User: What chemical problem does this site on phosphinothricin N-acetyltransferase pose for a binder? I have a 90-residue minibinder to start from.

Target: MIRDVRIEDSDAIAAIYNHYVVNSTVTFEVEAITGTEIAKRIQANLDSDLPWLIAEAEGNVIGYCYATPWKARKAYQHSVEISVYLDADSHTKGIGTQLYAALFTQLKTQNVHAVMAGIALPNEASIALHEKHNMQKVAHFKQVGKKFGQWIDVAYWQVIL

Starting binder: QPPVTLEMIVRAARGYEEALRRFRRARRRYRRSKGTRREREKLRAYRRARKAFRAANVALLAVMMRLVRENESAQPIFLELRAAFNRAIQ

Folding the sequences together gives this model.
């Protein structure tokens, strides 16, 4: 089931996210984040009137996605960046597709024009998910992040709604 | 933010070892239950223990990641712990 985020989801979201923080390069967060910090990010997202969606199964949060403003200057107000994270221990298939289907449906109703996603490379699963939702690679930034002693490329996918 | 202490490391390592022990036990019990009327119950217990083990790994690696930021010479230990977890969770 896909639903809107609630503040009480913050600890479950932190648990999902922190797995990737300490075990991967898919996020450039370099320190585990508290549920309190996630709650602040959720509130800021709600204050921006942009969606934060939860995938729930059997009463458990098993994934989430959200949109944030692309950049602060006013001319960017119709452009967003999207992100998705799935519980590493979930056995449920197709959750990323369901989350993004719901996310794109909502963004179309909210006067969003350009949607971007940054993907730390390599990440074929994320690339496949974004391309499944009609996004195309539009930029490749070499060695823009450093994590675990490694230089990491970030590429961007985009779709115009 | 206070520096990483030995007590923080030991507490996280003990939590990791306890969660690993419980995970291995639950996994073994589930594997033995296949084809029996208790299989579904043992699967649920295994999944709970696996989730708890992942959480304990995150807690340990989060402490060690802070230690690496304070002292880069700890990075090989961090990487070894991550690799050990990846082998054990299989």
């Amino acid at each position: 089931m896909i639903r809107d985020v609630r503040i009480e989801d913050s600890d479950a979201i932190a648990a999902i996210y922190n797995h990737y923080v300490v075990n991967s390069t898919v996020t450039f967060e370099v320190e585990a984040i508290t549920g309190t910090e996630i709650a602040k990010r959720i509130q800021a997202n709600l204050d921006s009137d942009l969606p934060w969606l939860i995938a729930e199964a059997e009463g458990n949060v098993i994934g989430y996605c959200y949109a944030t403003p692309w950049k602060a200057r006013k001319a960017y107000q119709h452009s967003v960046e999207i992100s998705v994270y799935l519980d590493a221990d979930s056995h449920t298939k197709g959750i990323g597709t369901q989350l993004y289907a719901a996310l794109f449906t909502q963004l179309k109703t909210q006067n969003v024009h350009a949607v971007m996603a940054g993907i730390a490379l390599p990440n074929e699963a994320s690339i496949a998910l974004h391309e499944k939702h009609n996004m195309q690679k539009v930029a490749h930034f070499k060695q823009v992040g450093k994590k675990f002693g490694q230089w990491i490329d970030v590429a961007y996918w985009q779709v115009i709604l | 933010q206070p520096p990483v202490t030995l007590e923080m490391i030991v507490r996280a390592a003990r939590g990791y070892e306890e969660a690993l022990r419980r995970f291995r036990r639950a996994r073994r019990r589930y594997r033995r239950s296949k084809g029996t009327r208790r299989e579904r119950e043992k699967l649920r217990a295994y999944r709970r223990a696996r989730k708890a083990f992942r959480a304990a790994n995150v807690a340990l690696l989060a402490v060690m990641m802070r230690l690496v930021r304070e002292n880069e010479s700890a990075q090989p230990i961090f990487l070894e712990l991550r690799a050990a977890f990846n082998r054990a969770i299989q």

Reply: The site mixes greasy side chains, which favor burial, with acidic and polar ones, which need partners when they give up water. Every structure and binding outcome here is a computed prediction, not a measurement.

The binder's second helix lays V58, L61 and M65 against target V22, while its R50 and R54 form salt bridges with target D89. From the third helix, F78 and R82 meet target F148.

User: Is the A74K variant predicted to retain less affinity than the starting design?

Reply: Yes, far less. Binder A74, in the third helix, has no stable contact with the target, and with lysine there the binder cannot be placed reliably. The contacts do not explain the loss.

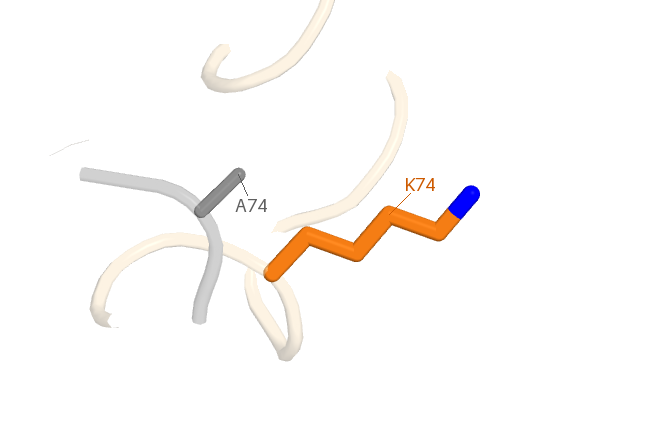
A74K is overlaid on the earlier pose, with the old side chain gray and the new one orange; target residues, blue in close-ups, are too distant to appear. These views use one predicted model apiece and draw its polar contacts as dashes; a bond that most other predictions lack is treated as absent in the text.

User: Is the R69K variant expected to bind more tightly than the start?

Reply: No, about as tightly. Binder R69, in the second helix, only grazes target V30 and E31. Lysine forms a salt bridge with E31, and binder N57 gains a hydrogen bond to target N23. The cost of shedding water may offset these polar gains. The starting design remains the current lead.

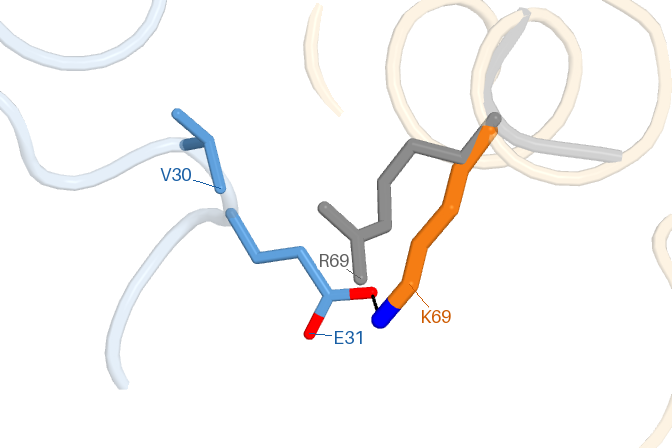
R69K is shown with target V30 and E31.

User: Does K51I improve predicted binding?

Reply: No, it's roughly neutral and is not kept. Binder K51, in the second helix, brushes target D89, whereas isoleucine rests against it. Binder Q75 also gains a hydrogen bond to the backbone of target G149. A hydrocarbon probably has little to offer a carboxylate.

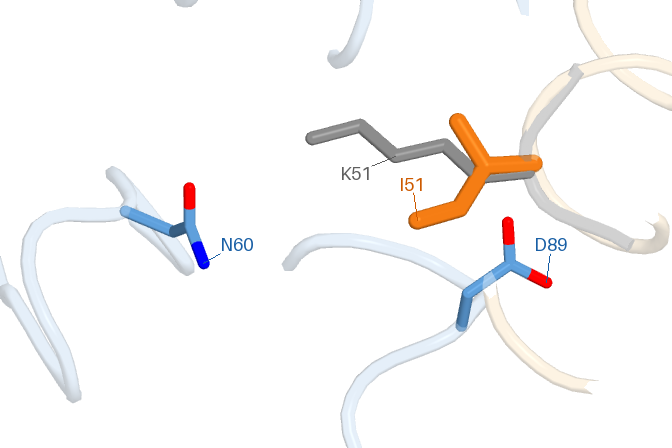
K51I is shown near target D89.

User: Would M65R be a step backward for this binder?

Reply: Yes, predicted binding worsens, so methionine stays. Binder M65 nestles among target V22, V30 and F148, while arginine lies against V30 and E31 instead. Binder Q1 loses its hydrogen bond to target E31, and new contacts from binder N57, R69 and L79 do not compensate. A flexible, nonpolar side chain seems better suited to this greasy patch than a charged one.

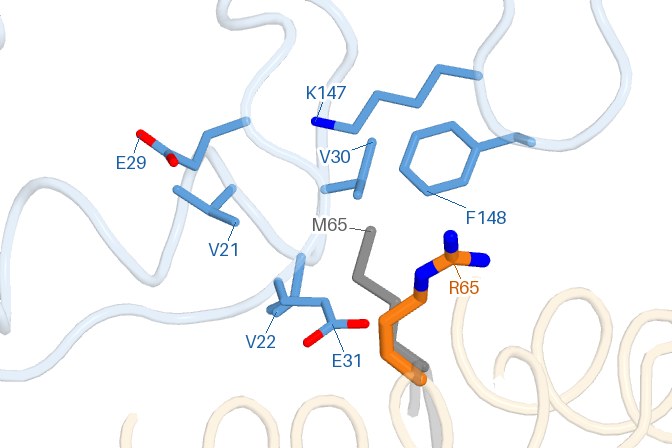
M65R is shown among target V22, V30, E31 and F148.

User: Judge the R82Q variant: does modelled binding drop?

Reply: No, it climbs. Binder R82 leans on target N23 and F148, whereas glutamine hydrogen-bonds to the backbone of target V22. The bond from binder N57 to target N23 also appears. A shorter, neutral amide may fit beside this target helix more easily. This variant becomes the current lead.

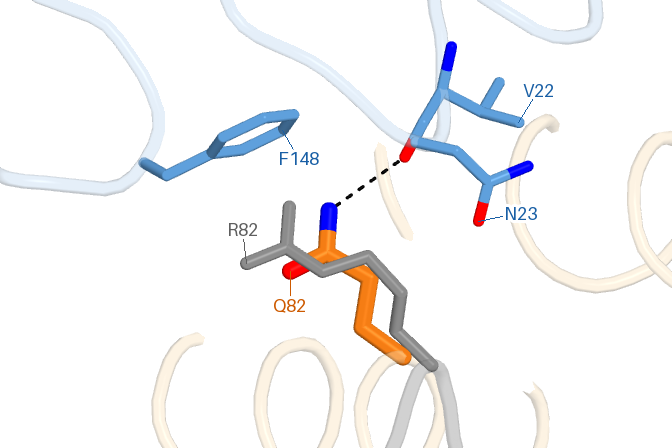
R82Q is shown with target V22, N23 and F148.

User: Does the F85Y variant retain less predicted affinity than the current lead?

Reply: No, about the same. Binder F85, in the third helix, skims target N23, and tyrosine makes fuller contact. No hydrogen bond appears for the added hydroxyl, which may be why it brings no clear benefit. Phenylalanine stays.

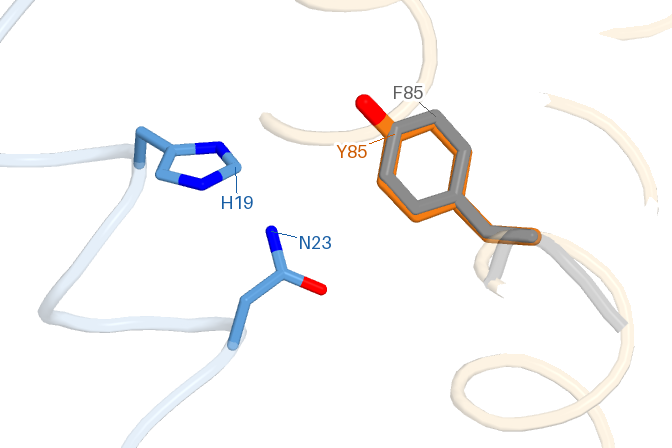
F85Y is shown with target H19 and N23.

User: With R82Q in place, is the M65R variant expected to bind more tightly than the current lead?

Reply: No, far less tightly. Here binder M65 touches target V21, V22, V30 and F148. Arginine keeps only V30 of these, bonding to its backbone, and reaches target E31, while binder Q1 again loses its bond to E31. Binder R47, R54 and L79 gain contacts, but these apparently cannot replace methionine's hydrophobic fit, so M65 stays.

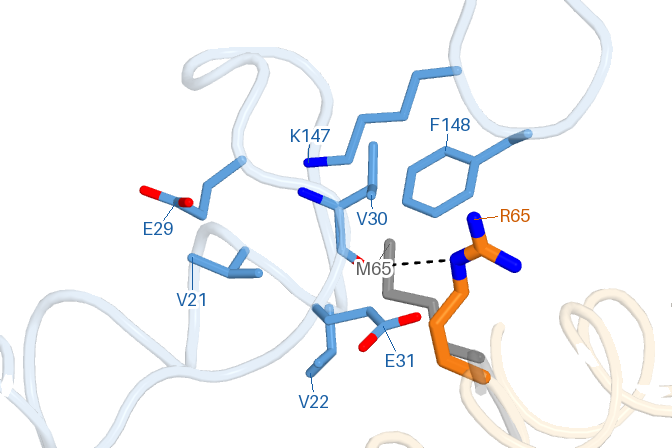
M65R is shown among target V21, V22, V30, E31 and F148.

User: Does R54W improve binding to the target?

Reply: No, it makes predicted binding much worse and is dropped. Binder R54 lies along target A88 and D89 and pairs with the charge of D89. With tryptophan, no dependable bound arrangement emerges. The missing charge, the bulky rigid ring or both could be responsible.

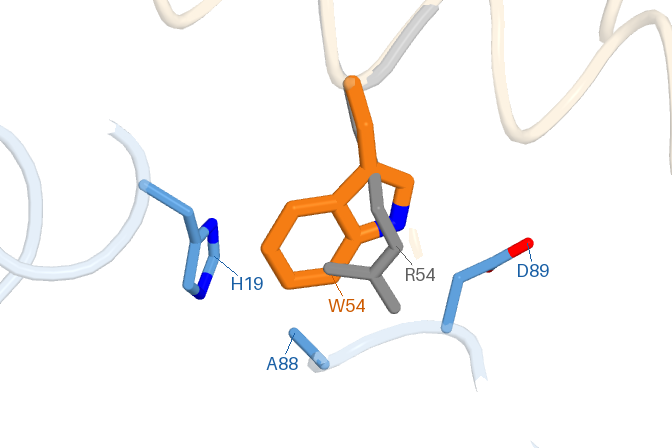
R54W is overlaid on the earlier pose beside target H19, A88 and D89.

User: Would Q82A be a step backward?

Reply: Yes, computed binding worsens sharply. Alanine's methyl group cannot make the hydrogen bond from binder Q82 to the backbone of target V22, and the binder's placement becomes uncertain. Since arginine also supports an interface here, the position probably needs enough length to reach the target. Glutamine stays.

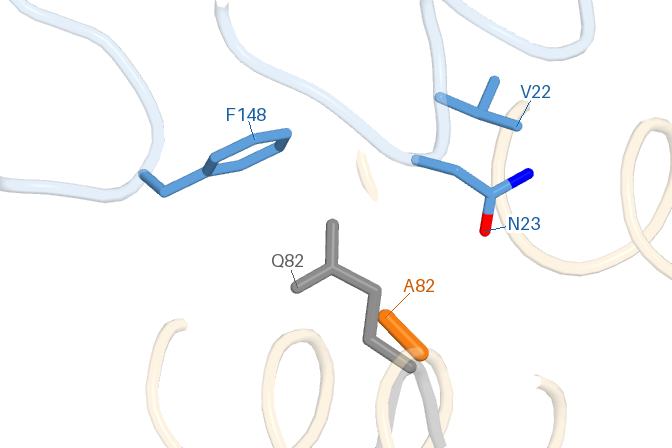
Q82A is shown with target V22, N23 and F148.

User: Judge the Q75S variant: does predicted binding drop?

Reply: Yes, it drops steeply. In the current lead, Q75 on the third helix rests on target F148 and hydrogen-bonds to the backbone of target G149. The serine variant has no convincing docked position and is set aside. Serine is polar too, but likely too short to reach that loop.

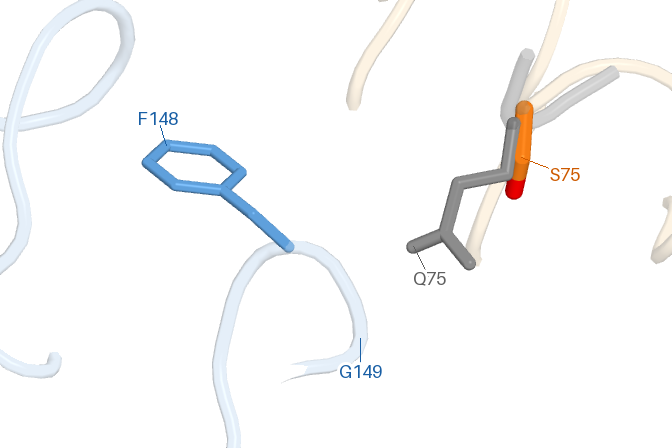
Q75S is overlaid on the earlier pose beside target F148 and G149.

User: Is the R47A/R69A/L79V variant expected to retain less affinity than the current lead?

Reply: Yes, it retains less and is not kept. In the lead, binder R47 touches target H91, and binder L79 grazes target F148. Binder R69 by now bonds to the backbone of target V30 and forms a salt bridge with target E31. None of the shortened side chains holds a lasting contact, although binder R54 and Q75 find new hydrogen bonds. Lost reach is a plausible cause, but no single substitution can be blamed.

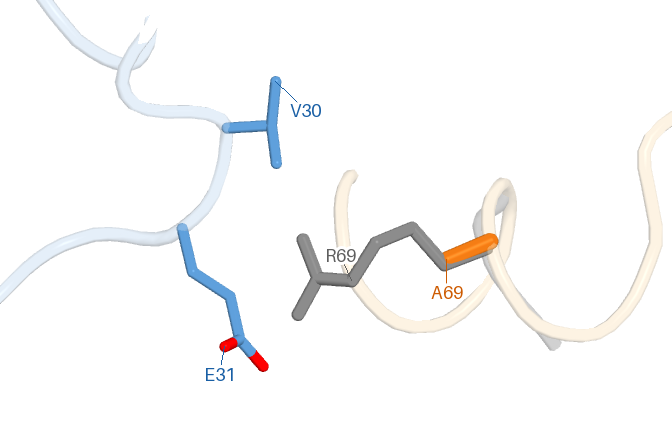
R69A is shown with target V30 and E31.

User: Does the R69E variant bind more tightly in the predictions?

Reply: No, less tightly, so the lead is unchanged. Glutamate gives up arginine's salt bridge and backbone bond, leaving only a glancing contact with target V30. Binder R47 gains a hydrogen bond to target H91, but that is not enough. An acid probably suffers from repulsion by target E31, which arginine and lysine can both pair with.

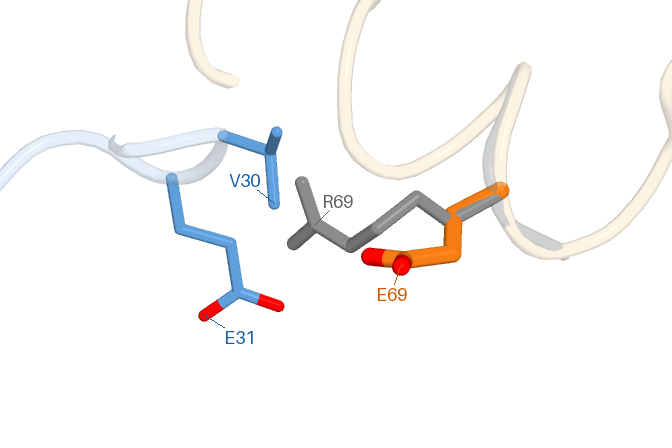
R69E is shown with target V30 and E31.

User: Does N86Q improve modelled binding?

Reply: Yes, and it joins R82Q in the current lead. Binder N86, in the third helix, makes no persistent contact, while glutamine, one methylene longer, just reaches target N23. So light a touch does not fully explain the gain.

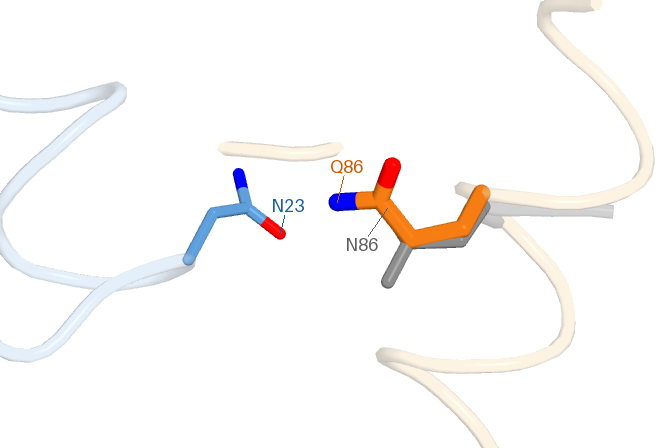
N86Q is shown with target N23.

User: Would A62L/F85S/Q86K be a step backward?

Reply: Yes, predicted binding worsens, and none is carried forward. On the binder's second helix, L62 presses against target V22 and A32, which alanine only skims. Serine loses the contact that binder F85 now makes with target N23, and binder K86 grazes N23 much as glutamine does. Binder Q1 and R69 also lose hydrogen bonds, and binder R54 leaves target A88. Leucine may nudge the helix aside, or the missing ring may matter, but the effects cannot be separated.

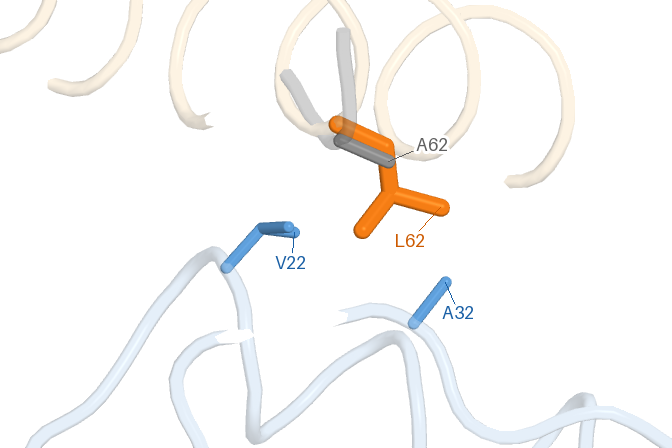
A62L is shown with target V22 and A32.

User: Judge the Q1H variant: does computed binding drop?

Reply: No, it holds roughly steady. Binder Q1, in the loop at the chain's start, hydrogen-bonds to target E31, while histidine hardly reaches it. That bond seems to contribute little, so its loss is unlikely to explain the earlier setbacks alone. The lead keeps Q1.

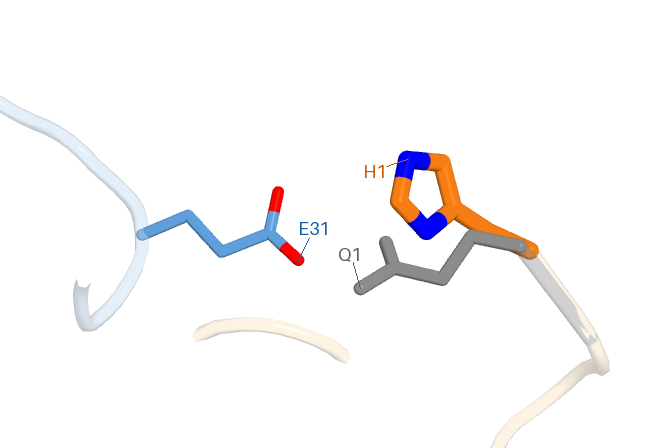
Q1H is shown with target E31.

User: Does the R37P/R69K/Q75M variant retain less predicted affinity than the current lead?

Reply: No, it holds more and becomes the current lead. Binder position 37 lies in a loop and has no stable target contact before or after. Binder K69 keeps the salt bridge to target E31 without arginine's bond to the V30 backbone, and binder R66 settles against E31. Binder M75 stays on target F148 but gives up the bond to target G149.

Methionine suits an aromatic neighbor, and the contrast with serine suggests that reaching F148 matters more than that hydrogen bond. Still, the gain belongs to the set: R69K alone is neutral in the starting design, and the other two are not tested separately.

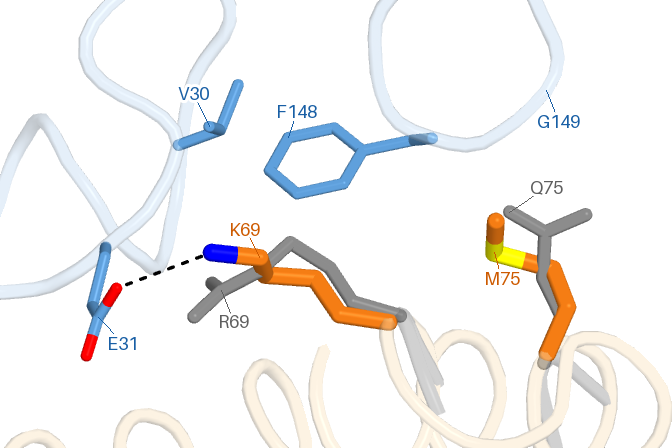
R69K and Q75M are shown with target V30, E31, F148 and G149.

User: Which design is best overall?

Reply: The one carrying R37P/R69K/Q75M/R82Q/N86Q. It is predicted to bind far better than the start, with a confidently modelled interface.

Final binder: QPPVTLEMIVRAARGYEEALRRFRRARRRYRRSKGTPREREKLRAYRRARKAFRAANVALLAVMMRLVKENESAMPIFLELQAAFQRAIQ

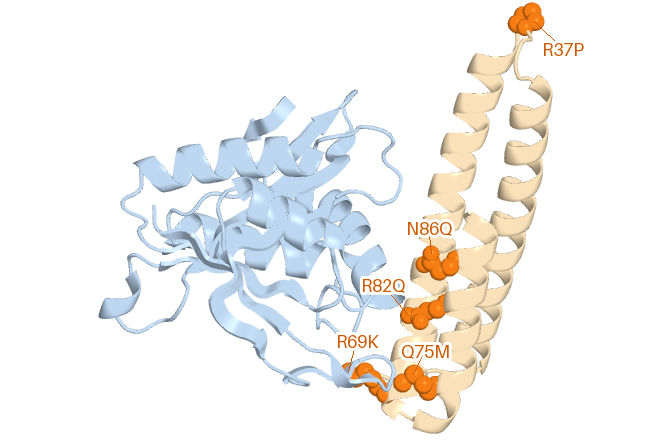
The final complex shows the target in pale blue and the binder in pale orange, with side chains that differ from the start as orange spheres.

User: What does this target want from a binder?

Reply: The predictions favor a nonpolar center, with binder V58, L61 and M65 covering target V22, and binder M65, M75 and F78 meeting target F148, although positions 58, 61 and 78 are never varied. Around it they favor positive charges facing the acids: binder R50 and R54 at target D89, and lysine or arginine at binder position 69 for target E31. Neutral amides suit the region around target V22 and N23, particularly glutamine at binder positions 82 and 86, with either phenylalanine or tyrosine at 85.

In the binder, the predictions argue against arginine at 65, an acid at 69, tryptophan at 54 and very short side chains at 75 or 82. They also disfavor lysine at 74, even though the alanine there makes no lasting contact with the target.